Scientist: The target is an Hpt domain-containing protein from Aestuariicella hydrocarbonica. Its largely helical surface mixes leucines with charged side chains, so how does a binder cover the greasy parts without stranding a charge away from water?

The target sequence is: MQSAVLEEFRRCADPYVEELSVAIAGQDRSGVRALAHKLKSSCRAIGASALGDQCEVLEQLAEDGSWDKLQALELRVQLLMAKVIEAIDAVVDA

The starting design, an 87-residue minibinder, is: SEEDKKFFEEIIEEIENIIEDAKQIIENINLLNLVIEEGRKKGKDLEEVISNIEILLKGIIALIEDIKKDIKKIKEKVKKYYERKRR

This is the structural model for those sequences.
Amino acid sequence: MQSAVLEEFRRCADPYVEELSVAIAGQDRSGVRALAHKLKSSCRAIGASALGDQCEVLEQLAEDGSWDKLQALELRVQLLMAKVIEAIDAVVDA
Amino acid sequence: SEEDKKFFEEIIEEIENIIEDAKQIIENINLLNLVIEEGRKKGKDLEEVISNIEILLKGIIALIEDIKKDIKKIKEKVKKYYERKRR
Repeated sequence: MQSAVLEEFRRCADPYVEELSVAIAGQDRSGVRALAHKLKSSCRAIGASALGDQCEVLEQLAEDGSWDKLQALELRVQLLMAKVIEAIDAVVDA
Repeated sequence: SEEDKKFFEEIIEEIENIIEDAKQIIENINLLNLVIEEGRKKGKDLEEVISNIEILLKGIIALIEDIKKDIKKIKEKVKKYYERKRR
């Protein structure tokens, strides 16, 4: 049961990060907000609190934040996602 | 008074926004240190490391500029408040 939730998160992670990158590059503020919200929910479902908190900040800043701030937040999400994926792979593959 | 209460509540809210911006600067600096540490490892693409550093630095600068702007706005509001109270 917990493994199935982790595998689903693992499967969706790369597409979500890519969609976020595209939304930021296209200056699509409502898209950034929606993707940050979805990713926040997914993170909390698997207990990835640090990543979930960053997604919340991104969601909060999506409509009004400068693009320099949003791009730095996107990088934070990307790097934290890589850590989460490493942790999932260690559990699932072990 | 109700006017004074509203004024001080607005000032407090702006100060809280400044504190939040400062927290975000710290988060970017912490990640900057991690990017630099990872960039020293064998096999890392130097162009990617430099790009990540630039992105984080731009984010920090944007936050600092917002803090400066917010402080200037607070100073203007306080000055106008005193001018309105003087008769």

Colleague: We can follow that through a series of variants, each compared with its parent, the best design up to that point. All the structures and binding outcomes here are computed predictions, not measurements. The starting design is the first parent, and it has no dependable placement on the target.

Scientist: What happens with Q24Y in the binder's first helix, together with N52M and I55L in its second?

Colleague: That variant underperforms in silico. The mutations replace polar amides with an aromatic ring and a flexible nonpolar chain, and move a branch point at position 55. Neither design docks convincingly, so contacts can't explain the decline. The parent stays.

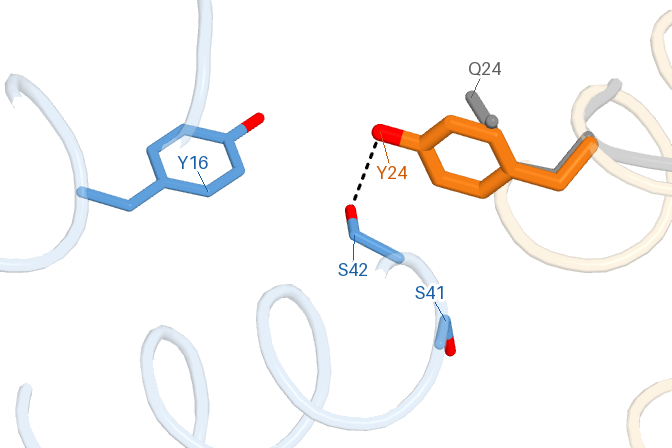
Binder mutation Q24Y, with the old binder laid onto the new pose, shows the old side chain in gray, the new one in orange and target Y16, S41 and S42 in blue. Each close-up shows one of several predicted models, with close polar atoms joined by dashes; the description keeps to bonds found in a majority of the models.

Scientist: How about V35W in the first helix, with I55F and D66R in the second?

Colleague: It is expected to be a weaker binder, and is set aside. Branched aliphatic side chains become bulky aromatics, and a negative charge turns positive. The binding position remains uncertain, and no single mutation can be blamed.

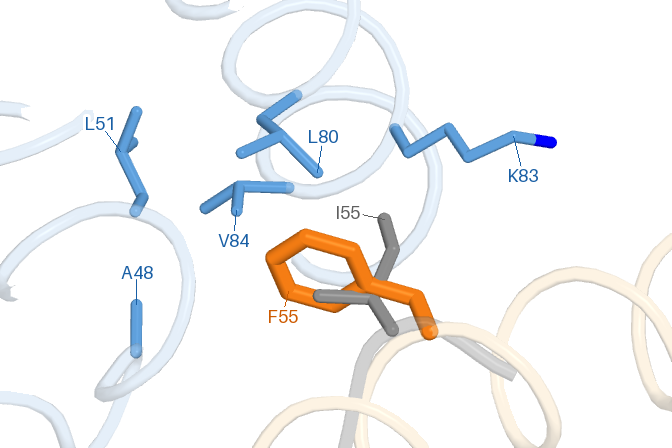
Binder mutation I55F is shown with target A48, L51, L80, K83 and V84, with the old binder laid onto the new pose.

Scientist: And F8L, early in the first helix?

Colleague: It performs about the same in silico, so the parent is retained. Leucine keeps the position hydrophobic while giving up the ring, and neither version finds a well-defined place on the target.

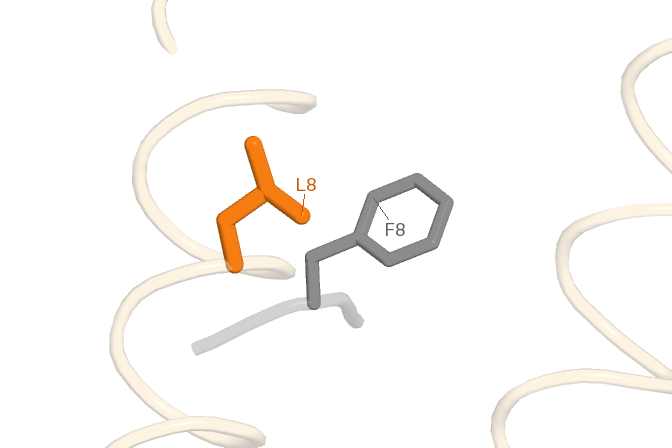
Binder mutation F8L is shown with no target residue near enough to draw.

Scientist: What comes of combining Q24W in the first helix with L63E and D66E in the second?

Colleague: The combination is predicted to bind more weakly and isn't kept. It adds a large indole, turns a leucine into an acid and lengthens an existing acid. Without a reliable docking before or after, I can't tie the result to an interaction.

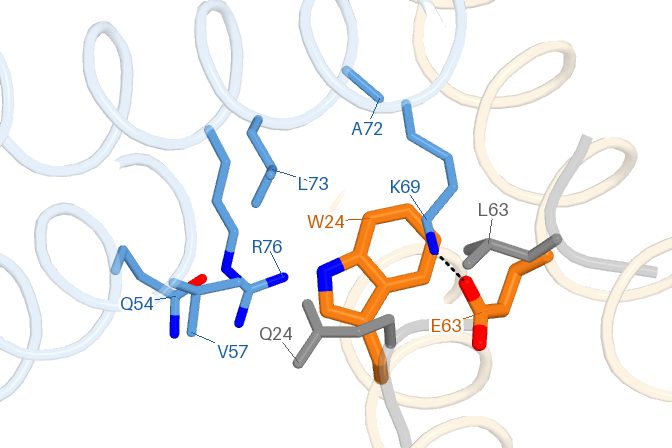
Binder mutations Q24W and L63E appear with target Q54, V57, K69, A72, L73 and R76.

Scientist: What does K5I do, near the binder's amino terminus?

Colleague: Predicted binding is essentially unchanged. Trading a flexible positive side chain for a branched hydrophobic one leaves the placement unresolved, and the parent keeps its lysine.

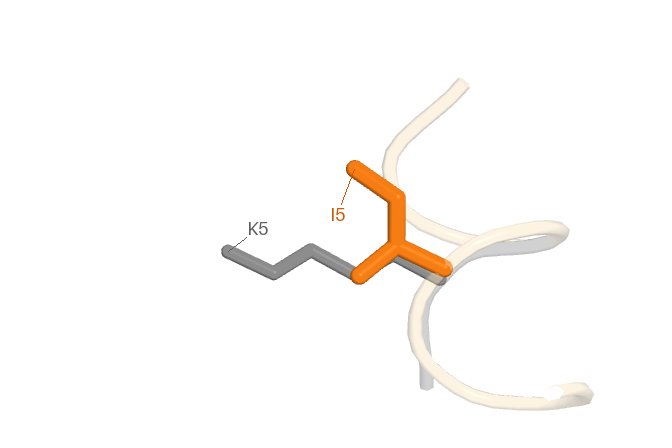
Binder mutation K5I appears with no target residue within drawing range.

Scientist: What about A62E, in the second helix?

Colleague: This variant underperforms the parent in silico and is dropped. A methyl group gives way to a longer, negatively charged side chain, but neither complex is defined well enough to say why that hurts.

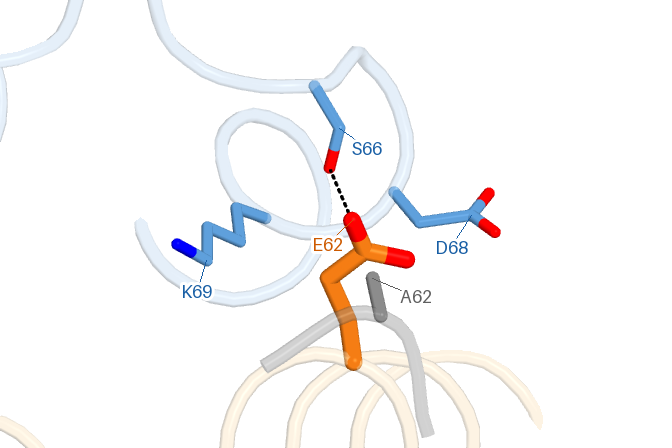
Binder mutation A62E is drawn with target S66, D68 and K69.

Scientist: And Q24N, in the first helix?

Colleague: Weaker binding is predicted, so the glutamine stays. Asparagine offers the same amide with one carbon less reach. Again there are no trustworthy contacts to compare.

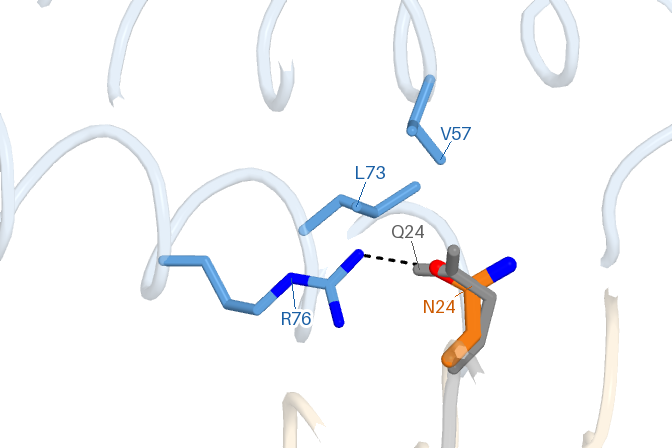
Binder mutation Q24N is shown with target V57, L73 and R76.

Scientist: How does L63D, in the second helix, fare?

Colleague: It is predicted to bind far more tightly, and becomes the parent. Where the leucine version had no settled position, this one docks clearly, with binder D63 forming a salt bridge to target K69. Binder D21 and D66 also pair with that lysine, while binder I55 and L56 lie against target L75.

A plausible reading is that a carboxylate facing the lysine's positive charge helps fix the helices in register. Glutamate at 63 brought no such gain earlier, but it came with other mutations, so we can't conclude that its length was the trouble.

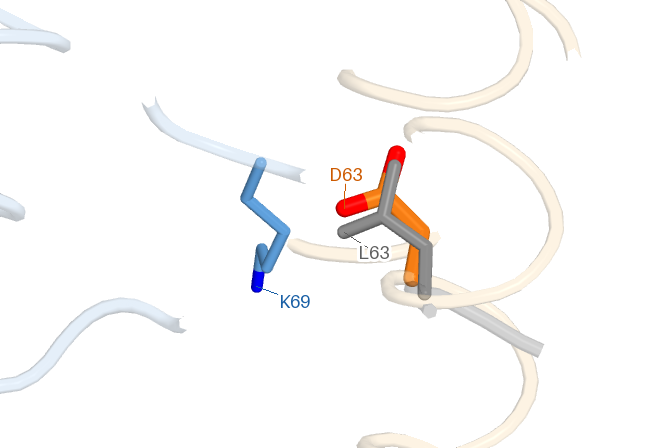
Binder mutation L63D is drawn with target K69.

Scientist: From that parent, what does D66N do, a turn along the same helix?

Colleague: It is expected to be a much weaker binder. The parent's D66 has a salt bridge to target K69, and with asparagine the whole docking becomes uncertain. The side chains are close in size and shape, which suggests that the lost charge matters. The aspartate stays.

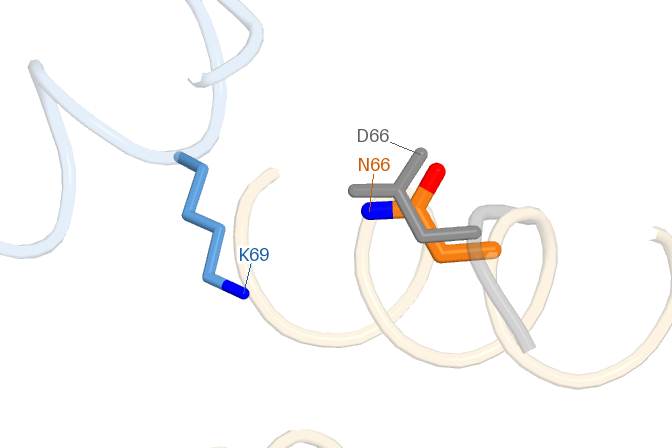
Binder mutation D66N is drawn with target K69.

Scientist: What about G59A, also in the second helix?

Colleague: It underperforms in silico and isn't carried forward. Glycine and alanine both just graze target D68, K69 and A72, but elsewhere the salt bridge from binder E38 to target K83 disappears. Perhaps the added methyl shifts the binder enough to disturb the other end of the interface.

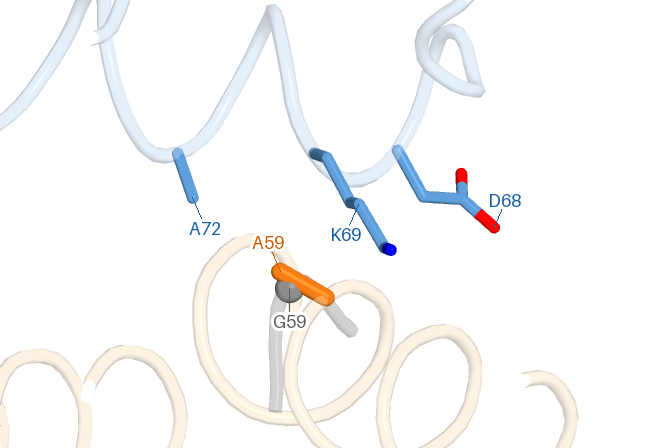
Binder mutation G59A appears with target D68, K69 and A72.

Scientist: And I55Q, one turn earlier?

Colleague: Predicted binding is far weaker. In the parent, I55 rests against target Q71, A72 and L75, whereas the glutamine variant has no reliable placement. That patch offers mostly carbon surface, where an amide would probably shed water without gaining adequate hydrogen bonds. The parent stands.

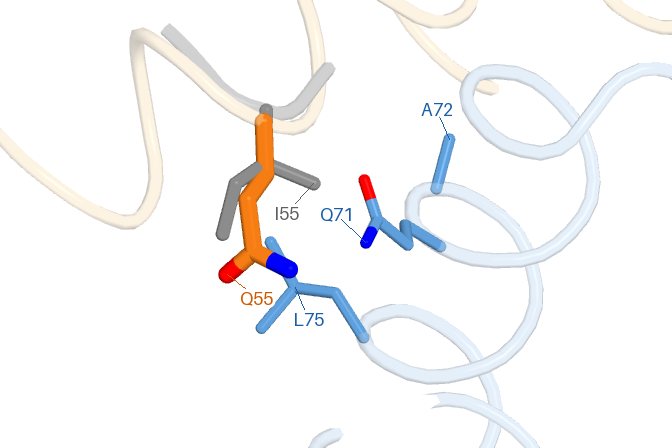
Binder mutation I55Q is shown with target Q71, A72 and L75.

Scientist: What if the mutation there is I55F?

Colleague: That variant underperforms by a wide margin in silico, and is discarded too. The isoleucine's fit against target Q71, A72 and L75 gives way to an uncertain docking. Being hydrophobic seems insufficient here, and the broad, rigid ring may simply not fit between the helices.

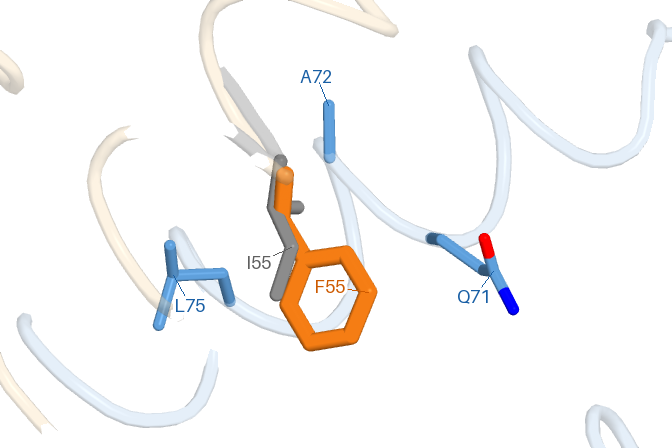
Binder mutation I55F is shown with target Q71, A72 and L75.

Scientist: How does E27K in the first helix do alongside I55V and D66G?

Colleague: The variant is predicted to bind more weakly, so the parent remains. Binder position 27 lies against target R76 with either charge, and valine at 55 still meets target Q71, A72 and L75. Glycine at 66 gives up the salt bridge to target K69, and binder E38 loses its bridge to target K83.

Those losses, a positive charge beside arginine or a smaller hydrophobe could each contribute. The docking survives without binder D66, though, so that residue isn't indispensable in every setting.

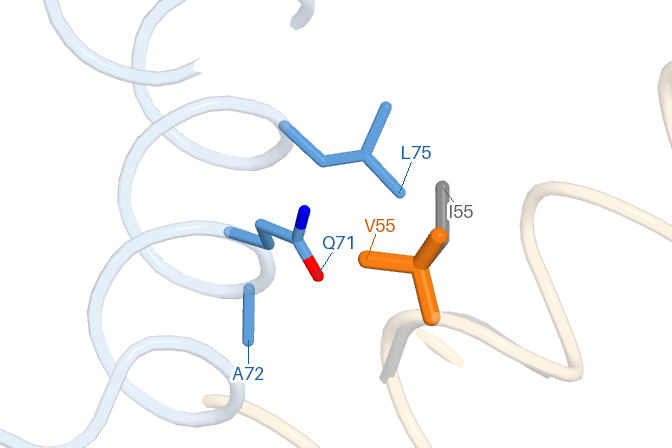
Binder mutation I55V is drawn with target Q71, A72 and L75.

Scientist: And I55V with E27L and D63Q instead?

Colleague: This one is also expected to be a weaker binder than the parent, and isn't kept. Leucine at 27 stays against target R76, and valine keeps the isoleucine's neighbors. Glutamine at 63 still touches target K69 but cannot form a salt bridge. Losing that charge is a reasonable suspect, although the valine is common to both these variants and its effect isn't isolated.

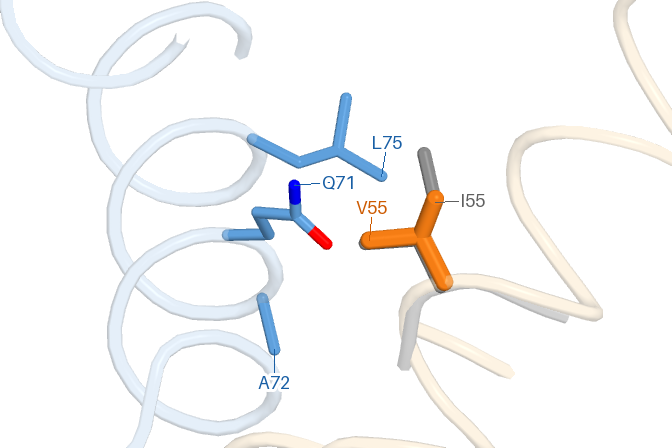
Target Q71, A72 and L75 are shown with binder mutation I55V.

Scientist: What does L56R do in the second helix?

Colleague: It is predicted to bind much more weakly. The parent's L56 nestles against target L75, and with arginine the binder no longer has a clear position. A long, charged side chain is probably costly to bury against leucine, and nearby target R76 might repel it. The leucine is retained.

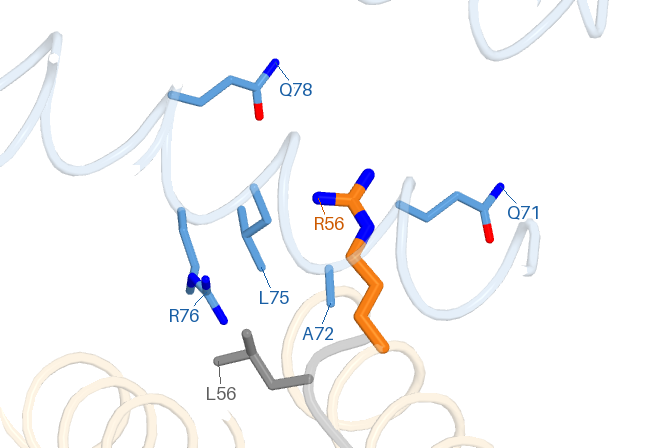
Binder mutation L56R, with the variant laid onto the earlier design's pose, appears with target Q71, A72, L75, R76 and Q78.

Scientist: How about A62Q?

Colleague: It underperforms heavily in silico, leaving the parent in place. Binder A62 sits against target K69, and the glutamine variant loses the defined docking. A longer side chain might disturb the lysine's pairing with the binder's acids, but the contacts don't establish whether size or chemistry is responsible.

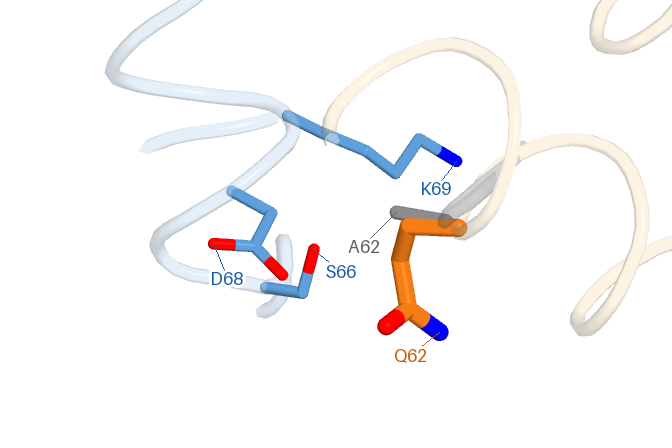
Binder mutation A62Q is drawn with target S66, D68 and K69.

Scientist: What happens with E16D and N28G in the first helix, plus K75I in the second?

Colleague: Together they outperform the parent in silico, and all three are carried forward. Binder positions 16 and 75 make no lasting contact with the target before or after. Binder N28 had a hydrogen bond to target R76, which glycine only brushes. Meanwhile binder Q24 gains a hydrogen bond to target Q54, contact with target V57 and a backbone hydrogen bond with target R76. Binder D21 loses its salt bridge to target K69.

Removing the side chain at 28 may let the first helix settle differently, but the other mutations could influence the binder's fold, so the credit belongs to the set.

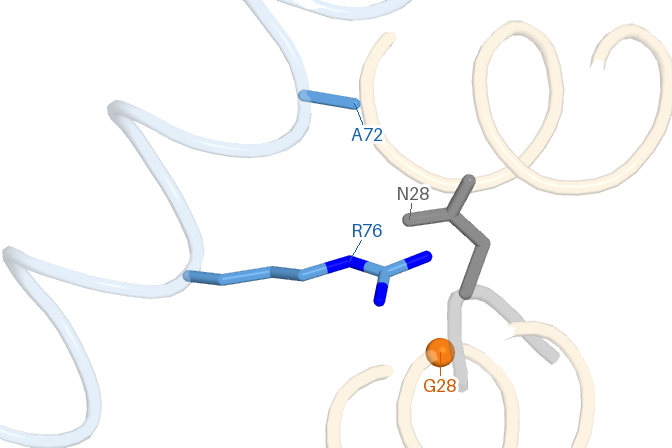
Binder mutation N28G is shown with target A72 and R76.

Scientist: And A62E on this parent?

Colleague: It is expected to be a stronger binder, and is kept. Alanine's contact with target K69 is replaced by a hydrogen bond from glutamate to target S66, in a loop. The glutamate also comes close to the like charge of target D68, a cost that is apparently outweighed.

The same mutation hurt the starting design, so its benefit may depend on an interface already being in place. Similarly sized glutamine did badly, which argues against a simple size rule, though the different parents prevent us from crediting charge alone.

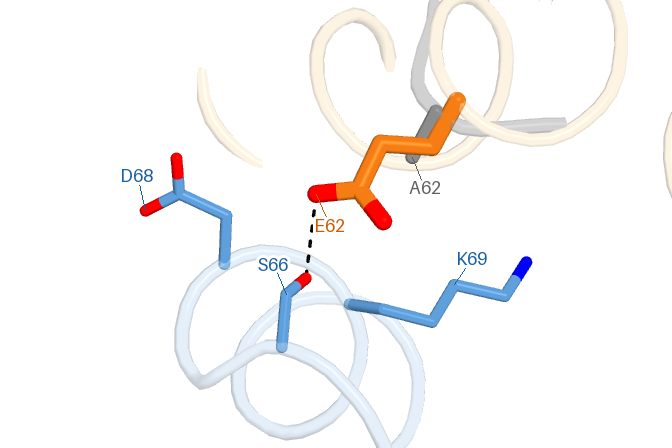
Binder mutation A62E appears with target S66, D68 and K69.

Scientist: Which design comes out best overall?

Colleague: The one carrying E16D, N28G, A62E, L63D and K75I. It is predicted to bind far more tightly than the starting design, with a confidently modelled interface.

Its sequence is: SEEDKKFFEEIIEEIDNIIEDAKQIIEGINLLNLVIEEGRKKGKDLEEVISNIEILLKGIIEDIEDIKKDIKKIIEKVKKYYERKRR

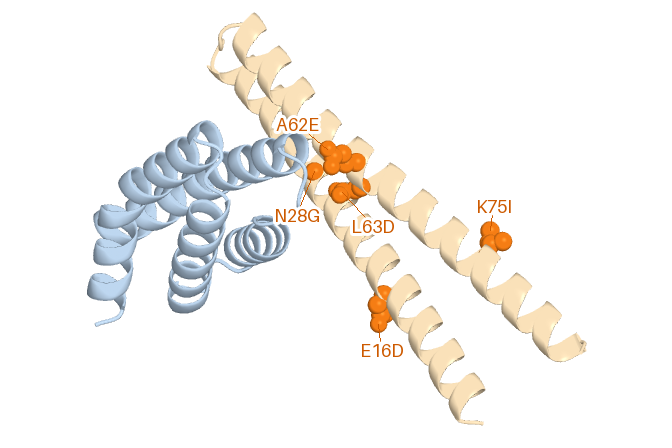
The whole final complex shows the target in pale blue and the binder in pale orange, with side chains that differ from the start as orange spheres.

Scientist: So what does this target want from a binder?

Colleague: The predictions favor acidic side chains around target K69, next to a closely fitted hydrophobic patch. Aspartate at binder position 63 has the clearest support. Aspartate at 66 is also favored over asparagine, although its salt bridge isn't among the final contacts. In the established interface, glutamate at 62 reaches target S66, while binder K58 rests against target D68. Aliphatic binder residues I55 and L56, joined by N52, cover target L75.

On the first helix, binder Q24 hydrogen bonds with target R76 and touches target V57, and binder E27 lies against target Q54. Binder L31 and V35 cover the patch around target L79, while binder L34 and E38 meet target K83 through packing and a salt bridge, respectively. Those roles come mainly from the modelled structure, and glycine at 28 is supported only as part of a set.

The predictions argue against glutamine or phenylalanine at binder position 55, arginine at 56, glutamine at 62, even an added methyl at G59, and neutralizing the acids that face target K69.